# Side-chain replacements in a minibinder against a sigma factor

The target was a sigma-70 family RNA polymerase sigma factor from Bacteroidota.

Target sequence: MKSDNRKVATFEEKRRALQEVYTSDFYAILFKHAIIRLKTFFGIKYNYQKGFRGIMIEDMINDTIEAFLREGGRNWYIDKFPDFRKQIISALDSVISNTLNAELDKANETFEILDNDVEMSFDDSDYQSLLSICHDELTAMGATDDELLLFEPYIINGMKRNDLSELLGIGIDELTNIKKRLDRKLPFIKAKLKVLNYEK

Starting binder: MRKLTKKEQKLIKQYKKNDLPIGLVLEARDALLNGEIDSEEFEKQLKKIAKKKEKKFDKMLDIFGLSKESVKKARKKR

Folding the sequences together gives this model.
Amino acid sequence: MKSDNRKVATFEEKRRALQEVYTSDFYAILFKHAIIRLKTFFGIKYNYQKGFRGIMIEDMINDTIEAFLREGGRNWYIDKFPDFRKQIISALDSVISNTLNAELDKANETFEILDNDVEMSFDDSDYQSLLSICHDELTAMGATDDELLLFEPYIINGMKRNDLSELLGIGIDELTNIKKRLDRKLPFIKAKLKVLNYEK
Amino acid sequence: MRKLTKKEQKLIKQYKKNDLPIGLVLEARDALLNGEIDSEEFEKQLKKIAKKKEKKFDKMLDIFGLSKESVKKARKKR
């Protein structure tokens, strides 16, 4: 009668994996990720002491982790995220988005429901698909966490070293070395995209 | 500080649905409500924010020597 659910981890599997991955090093990765996400995706320069409109990255990270700790909380979808760290990062993105959208909704609470007649649809599913492939290939080539974090803002978006250094506290010489390592990996990503029939 | 018009509310709701940079949307809204920009300039700023999102796809295509057509075709097959 009951079917096996190969798509979702059990609570015990999730709890054990969380204990393994939630280290101080991973917390630092989550914090850097949130900083980058706020800046590049949401256009927010986060203030480390005041946050953004009273919203603190630490609270969003804690909310994300607490949701995985709670039985009946957030699921680990093993089929989509074999690496639990990537599941946690995806959940943090959702928490950031939900928190910021709630802030925008508060600003609009006195407004009537509006018809949608302005063409503002921006489908970036093709971009996200390519970015996902790039991240998978970088991971397979042994890219460091900082290389993975910086691929989109540094290589794709072309953010300057001074801006990234101020945003993340990473030294200019270290950023130069990260870029060199990423640049050396780009031809292998291009070759993989050719194998996947993305060229021409 | 004035209230948003129905058109301005619709613009904000539309950009919320598309996960646009909410921080920039909030800054533009605050400028609008403080009288620093008018409704036409507000809409112009939101459209500019949306165009920045499209521009990074073009940058990725350029880096890897791809076209929008080839990416769409490859996704359809895979």

All structures and outcomes here were predicted computationally, and none was checked by experiment.

## The binder's terminal regions

In the first trial, where Gln9Tyr was made in helix 1, the binder's predicted affinity was preserved. Glutamine already rested against the target's Phe111, and tyrosine added the nearby Asn108. The wider contact brought no clear benefit, so the starting sequence remained the working design.

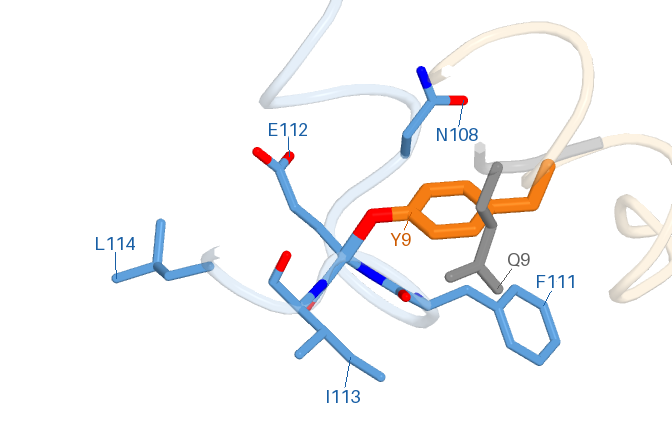
Gln9Tyr near the target's Asn108 and Phe111, with the old side chain gray, the new one orange and target residues blue. Only one of the repeated predictions is pictured each time, with dashes for its possible hydrogen bonds; a bond that most other predictions lack is treated as absent in the text.

When Leu4Phe was introduced in the N-terminal loop, the modelled complex was about as tight as before. This aromatic ring also kept the target's Phe111 and picked up Asn108, suggesting that extra bulk had little to offer on this patch. Leu4 stayed.

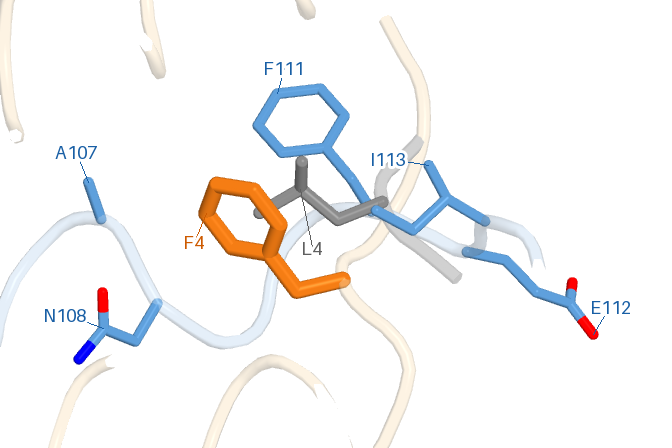
Leu4Phe beside the target's Ala107, Asn108 and Phe111.

As for Lys16Asn in helix 1 together with Arg75Tyr in helix 4, predicted binding stayed put. Salt bridges to the target's Asp105 and Asp126 disappeared, leaving the asparagine against its Leu104 and the tyrosine against its Ser129. Those bridges may have been worth little, as often happens when water competes for the charges, but neither replacement was tested alone. Neither was kept.

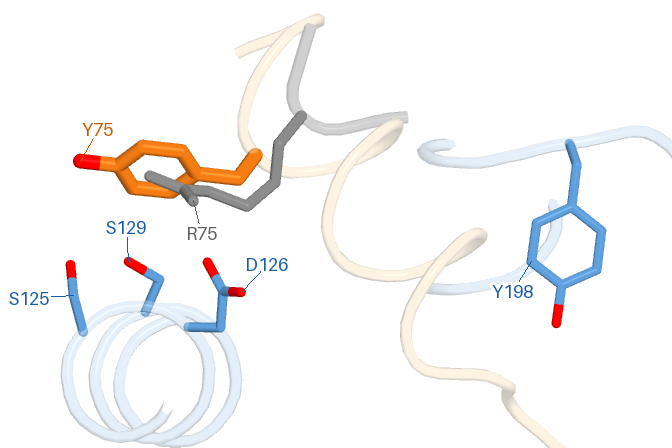
Arg75Tyr with the target's Ser125, Asp126 and Ser129.

## The central helices and the loop leading into them

Ile22Leu, in helix 2, was predicted to favor binding and entered the working design. Isoleucine had touched the target's Phe42, Leu100, Asn101 and Leu104, and leucine kept all but Leu104. The contacts alone did not explain the gain. Leucine may have fitted this largely hydrophobic patch more comfortably, or helped through its greater preference for helices.

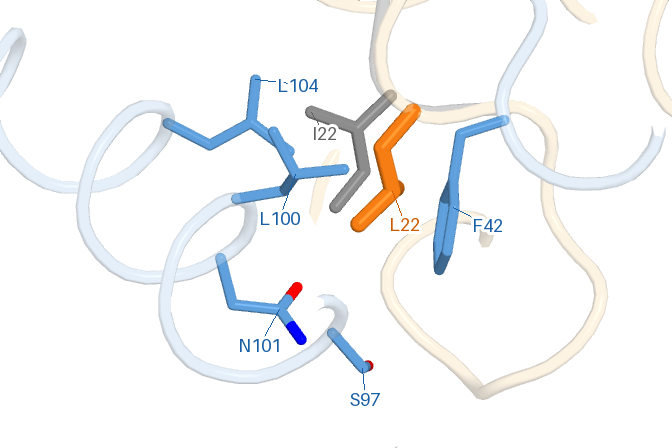
Ile22Leu among the target's Phe42, Leu100, Asn101 and Leu104.

With Met60Tyr in helix 3, the binder was predicted to hold the target less firmly. Methionine lay among the target's Tyr127, Leu130, Leu131 and Ile156. Tyrosine kept these, reached Cys134 and hydrogen bonded to the target backbone, but the binder's neighboring Lys59 lost its hydrogen bond to the target's Asn157. A rigid ring with a polar tip probably suited this greasy site less well than flexible methionine, which was retained.

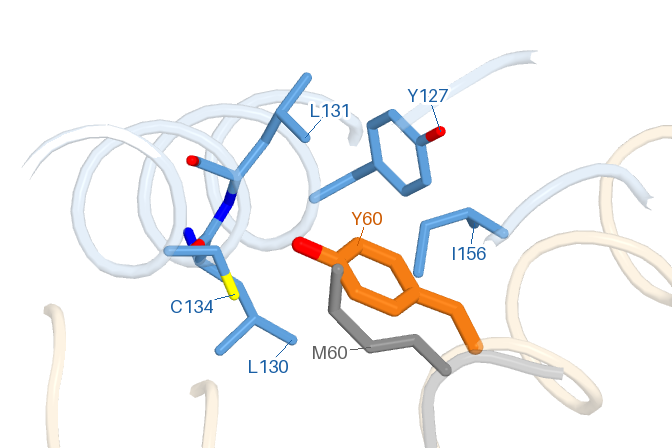
Met60Tyr among the target's Tyr127, Leu130, Leu131, Cys134 and Ile156.

Where Leu20Met and Phe57Tyr were made together, computed affinity climbed, and both were carried forward. In the loop after helix 1, Leu20 had only grazed the target's Phe41 and Phe42, whereas methionine settled against its Phe122. In helix 3, Tyr57 met the target's Asp126 and Tyr127 just as phenylalanine had. The binder's Lys56 and Arg75 also gained hydrogen bonds to the target backbone. Either replacement, or both, could have been responsible.

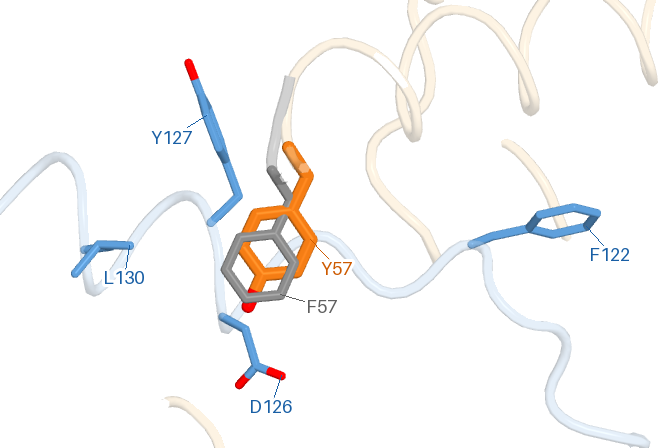
Phe57Tyr near the target's Phe122, Asp126 and Tyr127.

When Glu27Trp was introduced in helix 2, the predicted complex was weaker, so glutamate stayed. It had scarcely reached the target's Arg53, while tryptophan lay against the target's Ile44 and Phe52. However, the binder's Lys56 lost its hydrogen bond to the backbone of the target's Thr40. The large ring may have shifted the fit, and removing a negative charge near arginine may also have cost something.

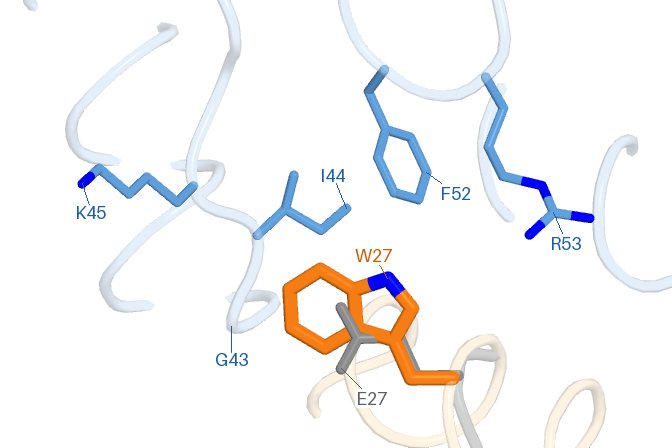
Glu27Trp beside the target's Ile44, Phe52 and Arg53.

## Helix 1, the following loop and the end of helix 3

Ile12Trp, in helix 1, disfavored binding in the prediction and was dropped. A glancing contact with the target's Leu104 became a fuller one, but the binder's Lys16 and Leu26 lost touch with the target's Asn101 and Glu103, respectively. The salt bridge from the binder's Lys53 to the target's Asp124 also went. Making room for tryptophan seemed to disturb more than it added.

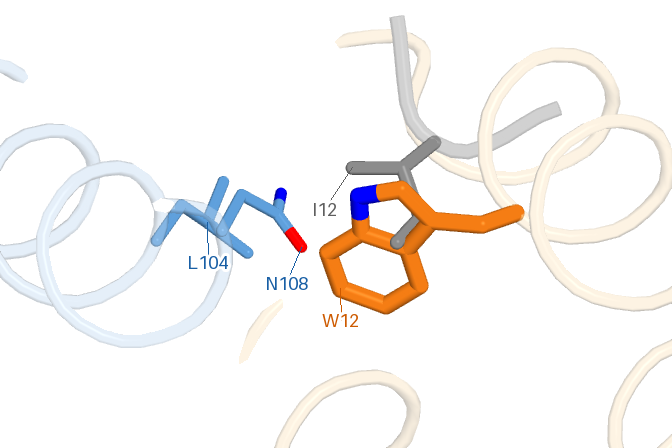
Ile12Trp with the target's Leu104 and Asn108.

With Pro21Leu, the modelled binder held the target more firmly, and the replacement joined the working design. Proline had leaned on the target's Phe42, whereas leucine formed a backbone-to-backbone hydrogen bond with its Phe41. Proline lacks an amide hydrogen and restricts the chain, so the gain plausibly came from freeing the loop backbone to pair with the target. New contacts also appeared toward the binder's N-terminus.

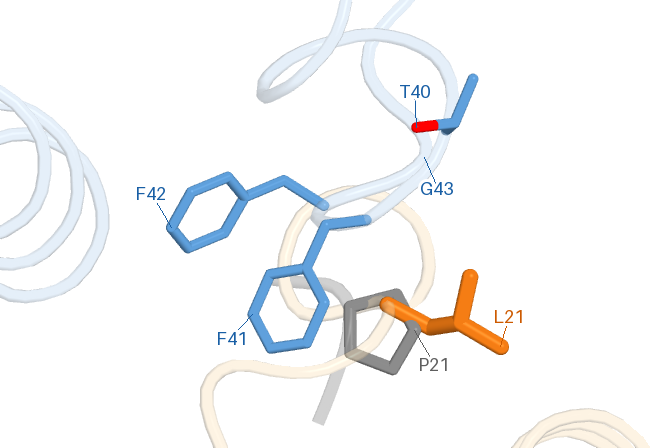
Pro21Leu next to the target's Phe41 and Phe42.

For Tyr15Glu combined with Leu21Lys, predicted binding went down sharply, and both were discarded. Tyr15 had only brushed the target's Ser121, and glutamate found no lasting partner. Lys21 kept the backbone bond to the target's Phe41 and added a hydrogen bond to the backbone of its Thr40, so local contacts did not explain such a large loss. Charges in place of largely hydrophobic side chains might have unsettled the binder's own packing, but the two effects could not be separated.

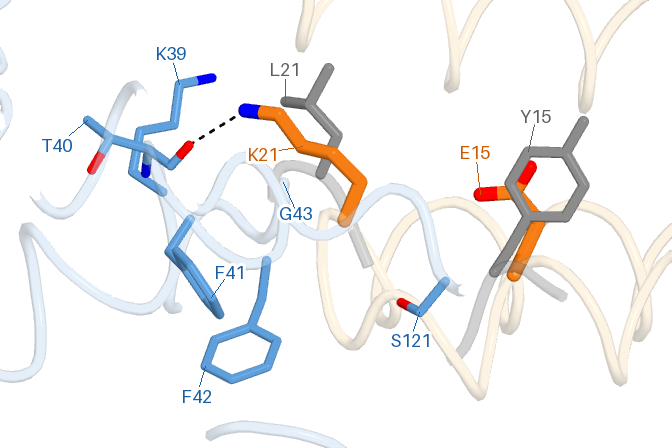
Leu21Lys and Tyr15Glu with the target's Thr40, Phe41 and Ser121.

Ile12Leu and Ile63Leu together had a neutral influence on computed binding and were not kept. Leu12 rested on the target's Leu104, while position 63 in helix 3 traded the target's Ile156 for Leu186. Both leucine and tryptophan at position 12 had now made fuller contact with the target, without an improvement in either trial.

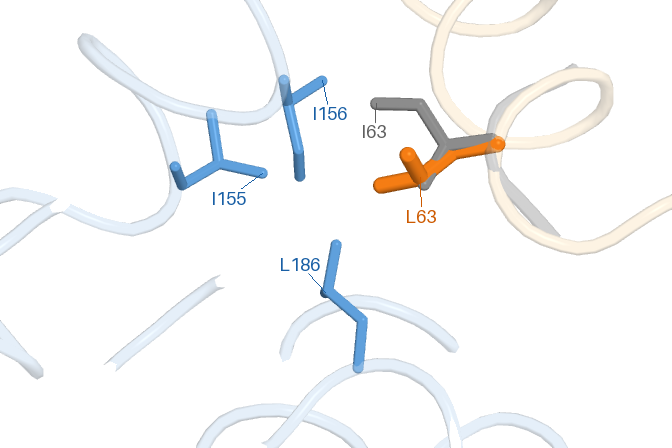
Ile63Leu near the target's Ile155, Ile156 and Leu186.

When Asn18Tyr was introduced in the loop, the predicted strength of the complex was essentially no different. Asparagine had hydrogen bonded to the backbone of the target's Phe122. Tyrosine gave up that bond and spread across the target's Met120, Phe122, Asp123 and Asp124, apparently an even exchange. Asn18 remained.

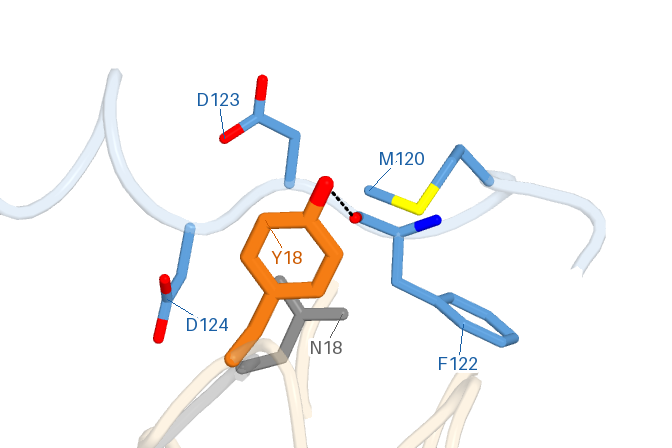
Asn18Tyr along the target's Met120, Phe122, Asp123 and Asp124.

In the case of Asn18Met, predicted binding stayed level. Methionine covered the same target residues as tyrosine and likewise lacked the hydrogen bond. This target loop appeared to accept either a small polar partner or a larger packing one, and the working design was unchanged.

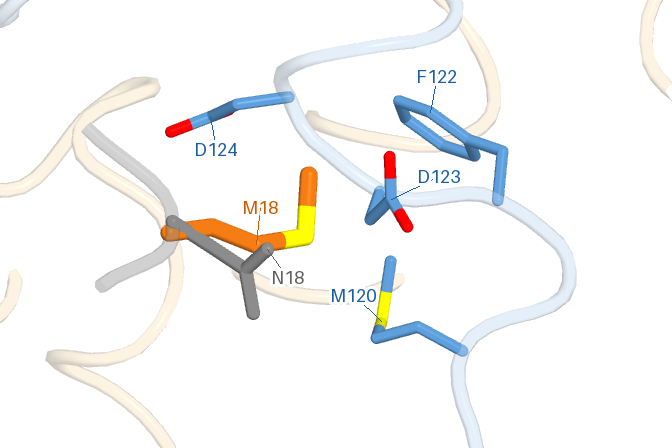
Asn18Met along the target's Met120, Phe122, Asp123 and Asp124.

## Helix 2 opposite the target's Arg53 and Leu104

Arg29Ser had a neutral influence on modelled binding and was not adopted. Arginine had hydrogen bonded to the backbone of the target's Glu103 and Leu104, but it also sat near the positive charge of the target's Arg53. Serine hardly reached the target at all. Relief from repulsion may have offset the lost bonds and packing.

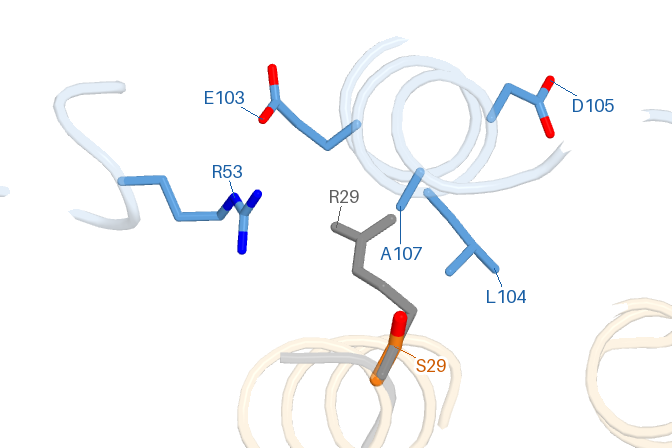
Arg29Ser facing the target's Arg53, Glu103, Leu104 and Ala107.

With Leu26Ile, the binder was predicted to hold the target more firmly, and the replacement was kept. Isoleucine preserved the contacts with the target's Arg53, Glu103 and Leu104 and added Phe52 and Leu100. Branching closer to the backbone probably matched this hydrophobic surface better at the same volume, although contacts elsewhere shifted too.

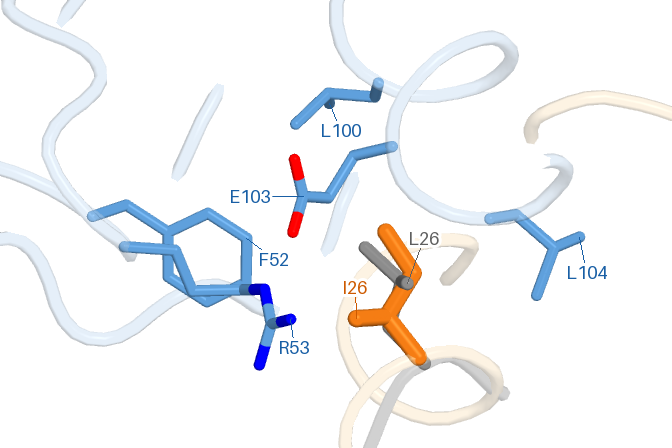
Leu26Ile among the target's Phe52, Arg53, Leu100, Glu103 and Leu104.

## The whole interface

The best design carried Leu20Met, Pro21Leu, Ile22Leu, Leu26Ile and Phe57Tyr. It was predicted to bind far better than the starting binder, with a confidently modelled interface.

Final sequence: MRKLTKKEQKLIKQYKKNDMLLGLVIEARDALLNGEIDSEEFEKQLKKIAKKKEKKYDKMLDIFGLSKESVKKARKKR

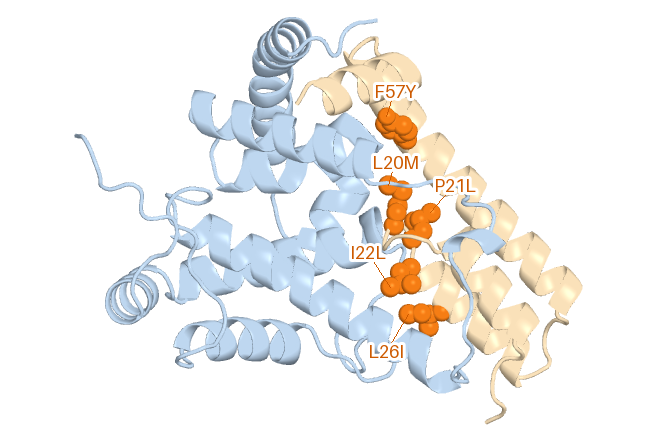
The final complex, with the target pale blue, the binder pale orange and the side chains that differ from the start as orange spheres.

The predictions favored well-fitted, medium-sized aliphatic side chains on binder helix 2: leucine at 22 against the target's Phe42 and Leu100, and isoleucine at 26 against its Phe52, Leu100 and Leu104. In the preceding loop they favored leucine at 21, its backbone paired with the target's Phe41. Methionine at 20 and tyrosine at 57, supported only as a pair, ended up against the target's Phe122 and Tyr127.

Further along the binder, flexible methionine was preferred to tyrosine at 60. The binder's Phe64, Leu66 and Val71 covered more hydrophobic surface, including the target's Leu130, Ile189 and Tyr198, though they were never varied.

The predictions argued against tryptophan at binder positions 12 and 27, and most strongly against glutamate at 15 combined with lysine at 21. Larger side chains at 4, 9 and 18 touched more of the target without a clear gain. Overall, predicted binding benefited more from side-chain shape and backbone pairing than from added bulk.